The target was DNA polymerase III subunit chi from Methylophilaceae.

Target sequence: MTRIEFFFNVSDKLQHALQLSAKALGKRRKLLIYAQSAAEAQRFQHLLWTQDAVSFHANCSSDDALAAETPLVVMWQEGALPHDDILVNLQAEQPLWFSRFTRLIEIVGVDEADKAAARQRYRFYRDRGYEIRSFDANGGALV

Starting nanobody, numbered sequentially along the chain: QVQLQESGGGLVQPGGSLRLSCAASGTIIAGNDMGWYRQAPGKERELVASIEIFSTTKYAESVEGRFTISRDNVKNTLYLQMNSLKPEDTAMYYCRDLDRGSWGQGTQVTVSS

The two are predicted to dock like this:
Amino acid sequence: MTRIEFFFNVSDKLQHALQLSAKALGKRRKLLIYAQSAAEAQRFQHLLWTQDAVSFHANCSSDDALAAETPLVVMWQEGALPHDDILVNLQAEQPLWFSRFTRLIEIVGVDEADKAAARQRYRFYRDRGYEIRSFDANGGALV
Amino acid sequence: QVQLQESGGGLVQPGGSLRLSCAASGTIIAGNDMGWYRQAPGKERELVASIEIFSTTKYAESVEGRFTISRDNVKNTLYLQMNSLKPEDTAMYYCRDLDRGSWGQGTQVTVSS
Repeated sequence: MTRIEFFFNVSDKLQHALQLSAKALGKRRKLLIYAQSAAEAQRFQHLLWTQDAVSFHANCSSDDALAAETPLVVMWQEGALPHDDILVNLQAEQPLWFSRFTRLIEIVGVDEADKAAARQRYRFYRDRGYEIRSFDANGGALV
Repeated sequence: QVQLQESGGGLVQPGGSLRLSCAASGTIIAGNDMGWYRQAPGKERELVASIEIFSTTKYAESVEGRFTISRDNVKNTLYLQMNSLKPEDTAMYYCRDLDRGSWGQGTQVTVSS
């Protein structure tokens, strides 16, 4: 059953996703990053190339022929799912196929509109009986 | 079923402080929107403070700056820290699970000289 983690009060979602990616790749896990748009996906891939922790890791779009062999895949539209390990959601709505993954990571920004959308996603998972853990990104306090 | 038990009420002098606690079972406080309400005799219950999923807090104007809502996830307990208490704060105080609509039994706070 998918384990769900919310990181909230995140000031820079792409930097947080990058930190999660570096940690997971260091543990030889596979990630699918579900970006809001092609532009966001490109910005994230650019950050991957410029950061020391992940600068040489292969990454690709989910439509790429090498997607199943690539440990980090960036997707911005629904399509083929090459991995079933870790899903990082950057979209405002829950991906309806999230239950195919062992772990779902949700990232919640600091503004009220983002928090409101995230509370809707939280309630959706809670009402379906998923295990949820939440972490405050500010100051290291856990919730 | 959800059970909410308030404690920490009592008699206190004006300017004093109290901390109310609400122990929960059958629900997880961190995973729901939670609130404190109060009801003075002959009046309707009014929202005093709320804390949302992801910890956004809201306060009634009459208590802002004096009261602080918080929770302890380990103890599964909601708190209301009440400072600078006034006679107008005298009421029965109730914990509420805002998502499910469940109420506690209440705890009396009396502010009198």

All structures and binding effects below were predicted by computation, not measured.

The I53→V/D99→W variant was predicted to bind far less tightly than the starting design, which served as the first reference. Binder I53 in CDR2 had packed against target R119, Y122 and R123, while D99 in CDR3 had formed salt bridges with target R123 and R126. The variant could not be placed reliably. Tryptophan cannot pair with those charges and valine offers less packing surface, so either could have contributed.

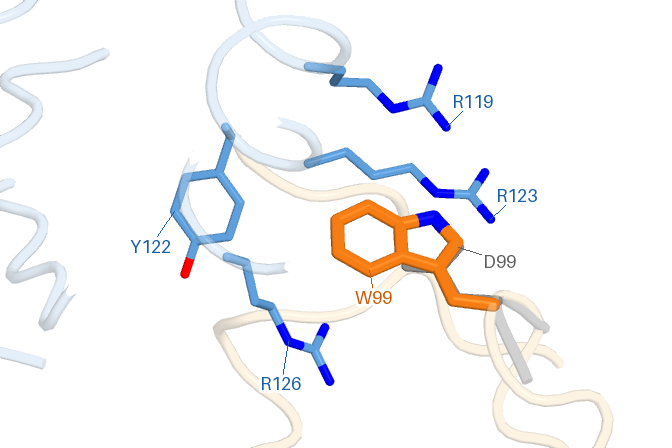
D99→W near target R119, Y122, R123 and R126, with the old side chain gray, the new one orange and target residues blue. Each close-up shows one of several predicted models, with close polar atoms joined by dashes; the text goes by what most predictions agree on, which may be fewer bonds.

With E52→G/T56→N, modelled binding suffered badly. In CDR2, E52 had packed against target R119 and formed a salt bridge with it, though it also sat near the like charge of target E112. T56 had only grazed target E112 and K115. No convincing complex emerged, perhaps because glycine removed the side chain resting on R119 and loosened the loop.

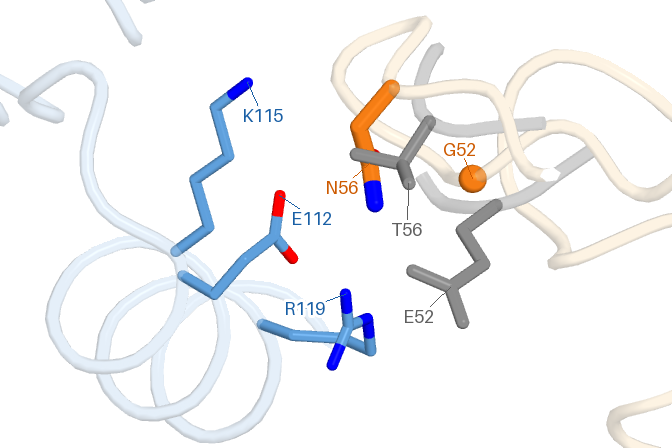
E52→G/T56→N with target E112, K115 and R119.

Following D33→E/F54→Y, the binder was expected to hold the target much more weakly. D33 in CDR1 had made a salt bridge with target R123, and F54 in CDR2 had nestled among target F6, F8, V108, A118, R119 and Y122. The binding mode became uncertain. A longer acid might have misaligned the bridge, or the tyrosine hydroxyl might have suited that largely nonpolar pocket poorly.

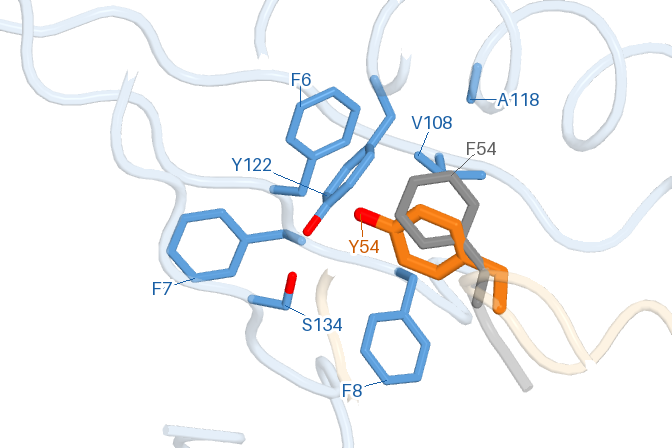
F54→Y with target F6, F7, F8, V108, A118, Y122 and S134.

One would have expected D33→E/T56→W, from the calculations, to bind far more weakly than the reference. It again lengthened the acid facing target R123, this time also putting a bulky ring where threonine had brushed target E112 and K115. No dependable pose was found. Sharing D33→E with the previous variant made that mutation a suspect, without isolating it.

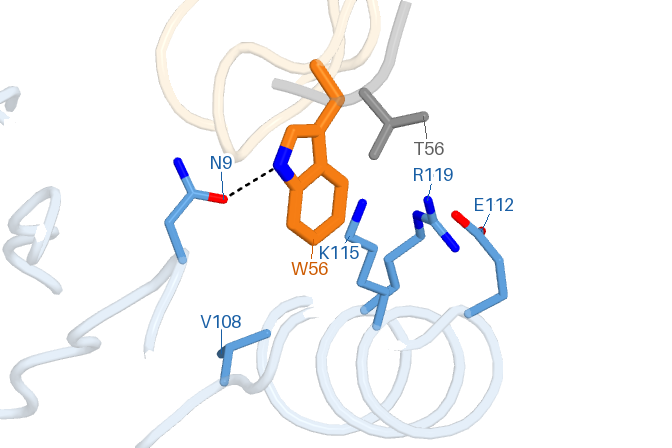
T56→W with target N9, V108, E112, K115 and R119.

Here A30→R/G31→H raised predicted binding. In CDR1, A30 had hardly reached target Y122 and V143, whereas R30 hydrogen-bonded to the backbone of target I132. H31 kept the backbone hydrogen bond that glycine had made to target R126, added a hydrogen bond to Y122, and packed against both. These additions plausibly outweighed the loss of packing between framework N73 and target V143. Both mutations went into the new reference.

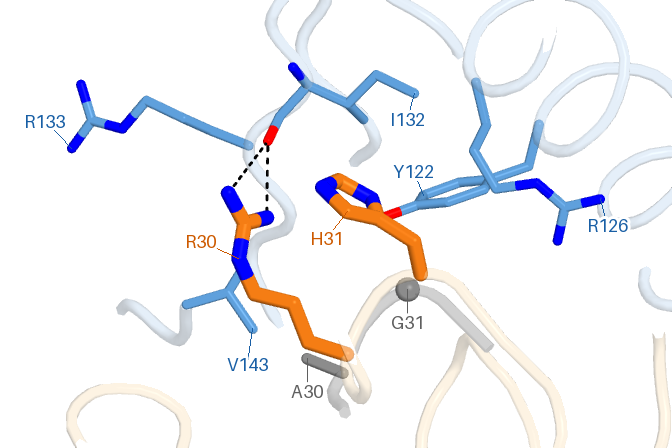
A30→R/G31→H with target Y122, R126, I132, R133 and V143.

Variant E52→K was computed to be affinity-enhancing. Lysine gave up the salt bridge and put a positive charge near target R119, but still packed against it and ended the like-charge encounter with target E112. Binder T56 and the backbone of I53 also gained hydrogen bonds to R119. Those bonds and the relief near E112 probably more than paid for the lost bridge, and K52 was carried forward.

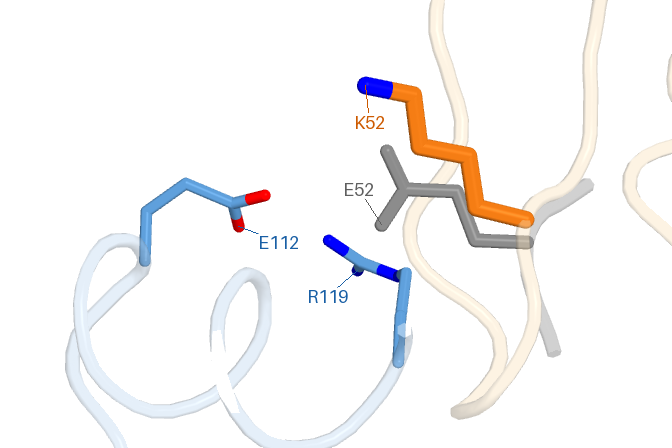
E52→K with target E112 and R119.

The H31→N/D33→Y variant was predicted to bind much less tightly than this updated reference. Asparagine lacked the ring that H31 had laid against target Y122 and R126, and tyrosine lacked the charge that D33 had offered target R123. With both CDR1 positions altered, the model could not settle on a complex, and either loss might have been responsible.

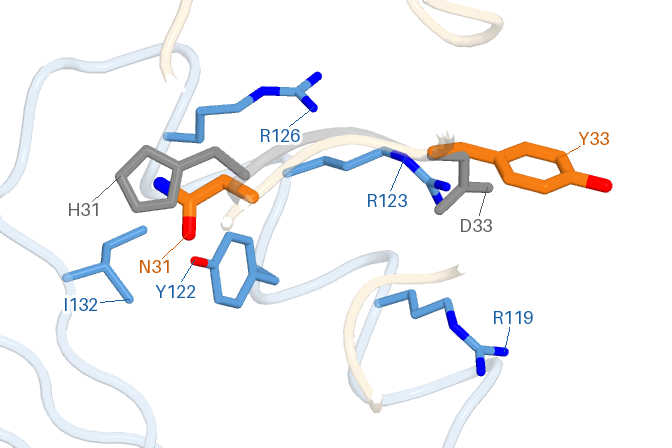
H31→N/D33→Y superimposed on the reference pose, with target R119, Y122, R123, R126 and I132.

For R30→F/K52→T, computed binding dropped sharply. F30 packed against target V143 instead of hydrogen-bonding to I132. T52 still touched target R119 and binder T56 gained packing with target E112, but H31 stopped packing against R126, and I53 lost both its backbone bond to R119 and its packing with R123. Removing the like charge beside R119 apparently could not make up for this broader loosening.

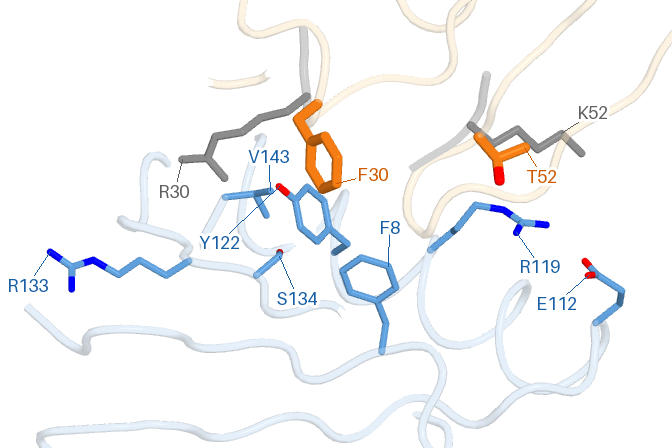
R30→F/K52→T with target F8, E112, R119, Y122, R133, S134 and V143.

After F54→L, the binder was expected to grip the target less tightly. Leucine still reached target F6, F8, V108, A118 and Y122, but no longer packed against R119. As a single mutation, it suggested that hydrophobicity was enough to keep the site occupied, while the larger, flat phenyl ring filled it better.

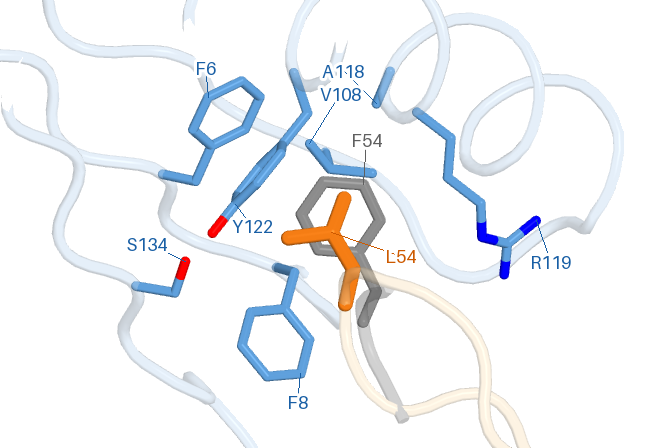
F54→L with target F6, F8, V108, A118, R119, Y122 and S134.

Compared with the reference, D33→Y/T56→G was modelled as a far weaker binder. Tyrosine removed the acid paired with target R123, and glycine removed the hydroxyl of T56, which had been hydrogen-bonding to target R119 since E52→K. No trustworthy arrangement remained, conceivably because two polar anchors had gone at once.

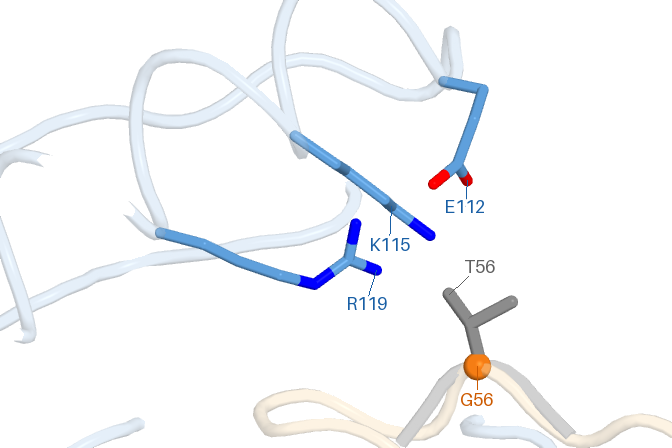
T56→G superimposed on the reference pose, with target E112, K115 and R119.

Here I53→F/T57→F lowered predicted binding greatly. F53 kept the backbone hydrogen bond to target R119 and packed against R119 and Y122, but lost isoleucine's contact with R123. Position 57 in CDR2 made no lasting target contact before or after. Binder F54 gained packing with target K115, and K52 no longer lay close to the charge of R119. The ring may have fitted position 53 poorly, although these shifts hardly explained so large a drop.

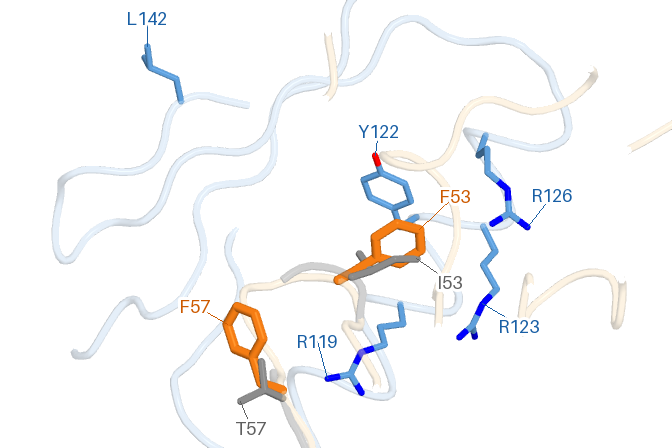
I53→F/T57→F with target R119, Y122, R123, R126 and L142.

Variant D33→W/D99→K came out as strongly affinity-lowering in the prediction. Both aspartates had formed salt bridges with target R123, and D99 had also packed against it and bridged to R126. Their replacements gave no credible docking. Removing both acids and pointing a lysine toward the arginines presumably turned attraction into repulsion.

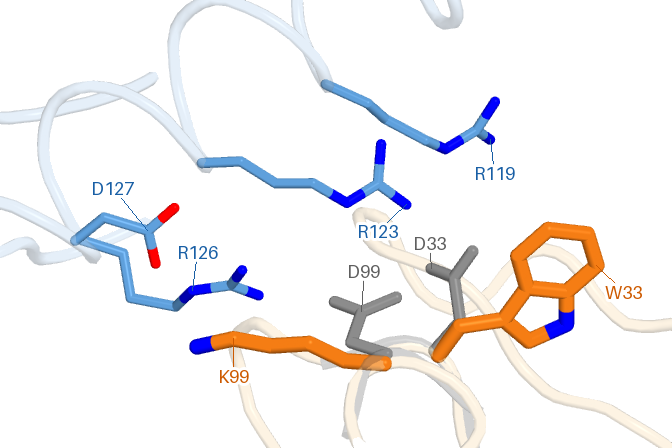
D33→W/D99→K superimposed on the reference pose, with target R119, R123, R126 and D127.

The S55→N/L98→E variant was predicted to bind more tightly than the reference. In CDR2, S55 had skimmed target F8 and L142, and N55 skimmed only F8. Position 98 in CDR3 made no consistent target contact as either residue. The contacts did not explain the gain, though an extra negative charge might have complemented the arginine-rich surface from a distance. Both mutations were kept in the reference.

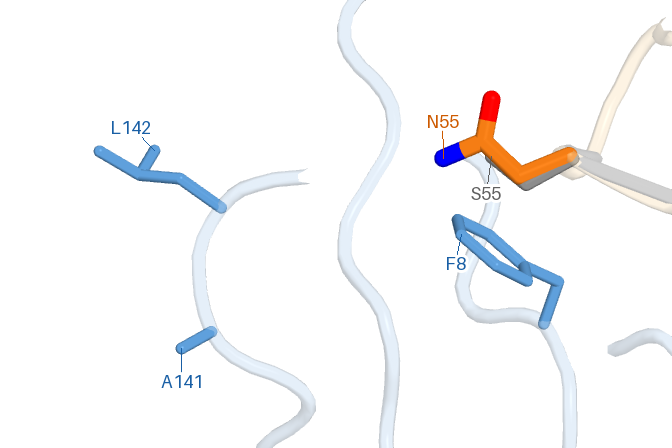
S55→N with target F8, A141 and L142.

With I53→E/N55→Y, modelled binding deteriorated severely. I53 had lain against target R119, Y122 and R123, while N55 had made only glancing contact with target F8. The variant had no well-defined pose. Despite the nearby arginines, an acid may have been a poor substitute for nonpolar packing, though the added bulk at 55 could also have interfered.

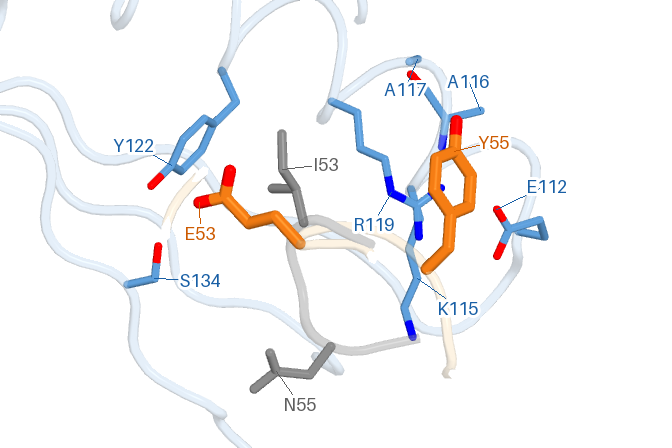
I53→E/N55→Y superimposed on the reference pose, with target E112, K115, A116, A117, R119, Y122 and S134.

Following D99→F, the binder was expected to be far weaker. Aspartate had packed against target R123 and R126 and formed salt bridges with both, whereas phenylalanine only packed against R126. Binder I53 also lost R123, and R30 picked up packing with target V143. This single mutation pointed to the need for an acid at 99, consistent with the earlier tryptophan and lysine variants.

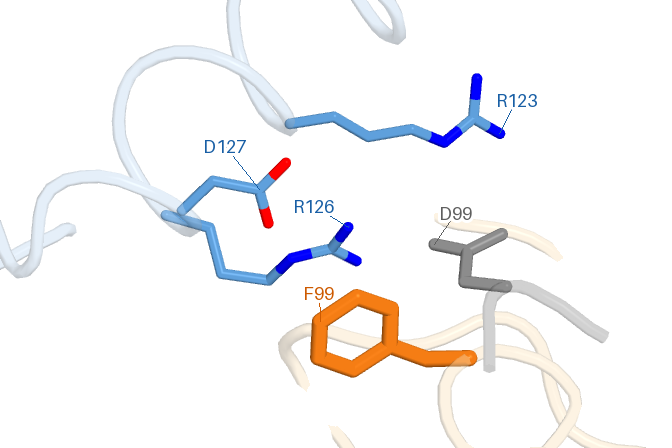
D99→F with target R123, R126 and D127.

One would have expected F54→T, going by the model, to bind much more weakly than the reference. A small polar residue replaced the ring enclosed by target F6, F8, V108, A118, R119 and Y122, and the binder could no longer be positioned with confidence. Threonine probably left the pocket mostly empty, which fitted the milder cost of leucine.

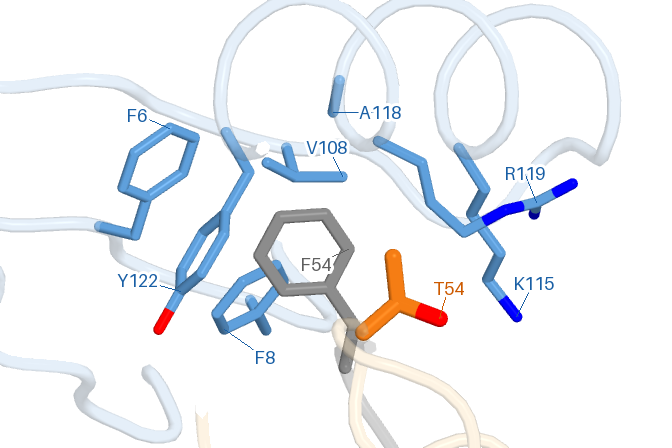
F54→T with target F6, F8, V108, K115, A118, R119 and Y122.

Here I53→V, on its own, lowered predicted binding. Valine retained the backbone hydrogen bond to target R119 and the packing against R119 and Y122, but did not reach R123. Binder D99 also stopped packing against R123. Isoleucine's extra carbon therefore seemed to help hold that arginine within the interface.

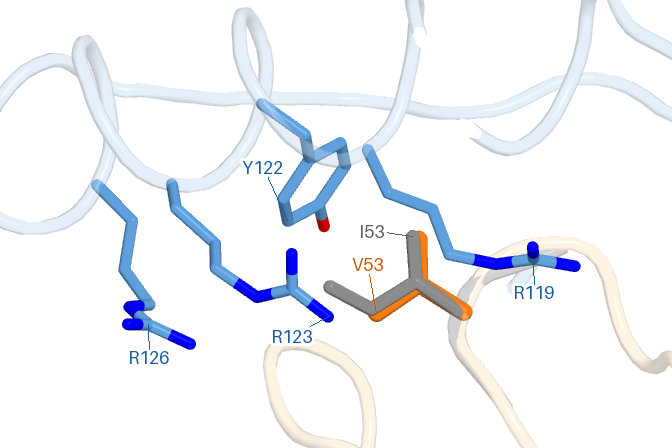
I53→V with target R119, Y122, R123 and R126.

The best design overall carried A30→R/G31→H/E52→K/S55→N/L98→E. It had a confidently modelled interface and was predicted to bind far better than the starting nanobody.

Final sequence: QVQLQESGGGLVQPGGSLRLSCAASGTIIRHNDMGWYRQAPGKERELVASIKIFNTTKYAESVEGRFTISRDNVKNTLYLQMNSLKPEDTAMYYCRDEDRGSWGQGTQVTVSS

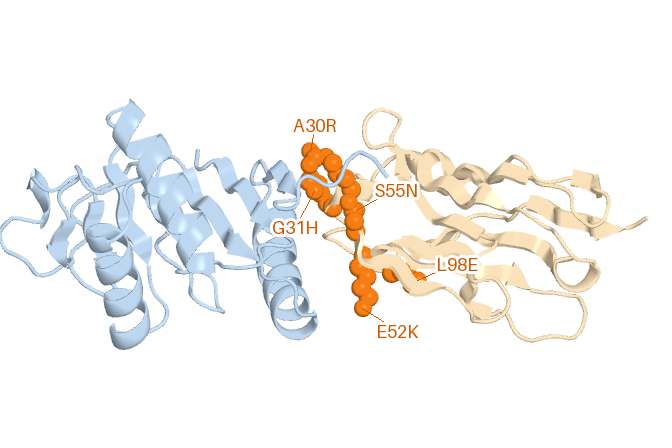
The final complex, with the target pale blue, the binder pale orange and side chains that differ from the start as orange spheres.

For this target, the predictions favored a hydrophobic anchor flanked by polar contacts. Phenylalanine at binder position 54 best filled the pocket between target strand residues F6, F8 and V108 and helix residues A118, R119 and Y122. Beside it, isoleucine at 53 spanned target R119, Y122 and R123. Aspartate at 99 paired with target R123 and R126, and aspartate at 33 with R123. Every variant replacing D33 lost its pose, although each also carried another mutation.

Around that core, the models favored R30 and H31 together, bonding to target I132, Y122 and R126, while the unchanged N32 also bonded to R126. They preferred lysine to glutamate at 52, between target E112 and R119, with T56 hydrogen-bonding to R119. N55 and E98 were favored as a pair, without a clear structural reason.

The predictions argued most directly against shrinking the side chain at 53 or 54 and removing the acid at 99. Paired mutations also cautioned against altering D33, placing a ring or an acid at 53, or using a short side chain at 52.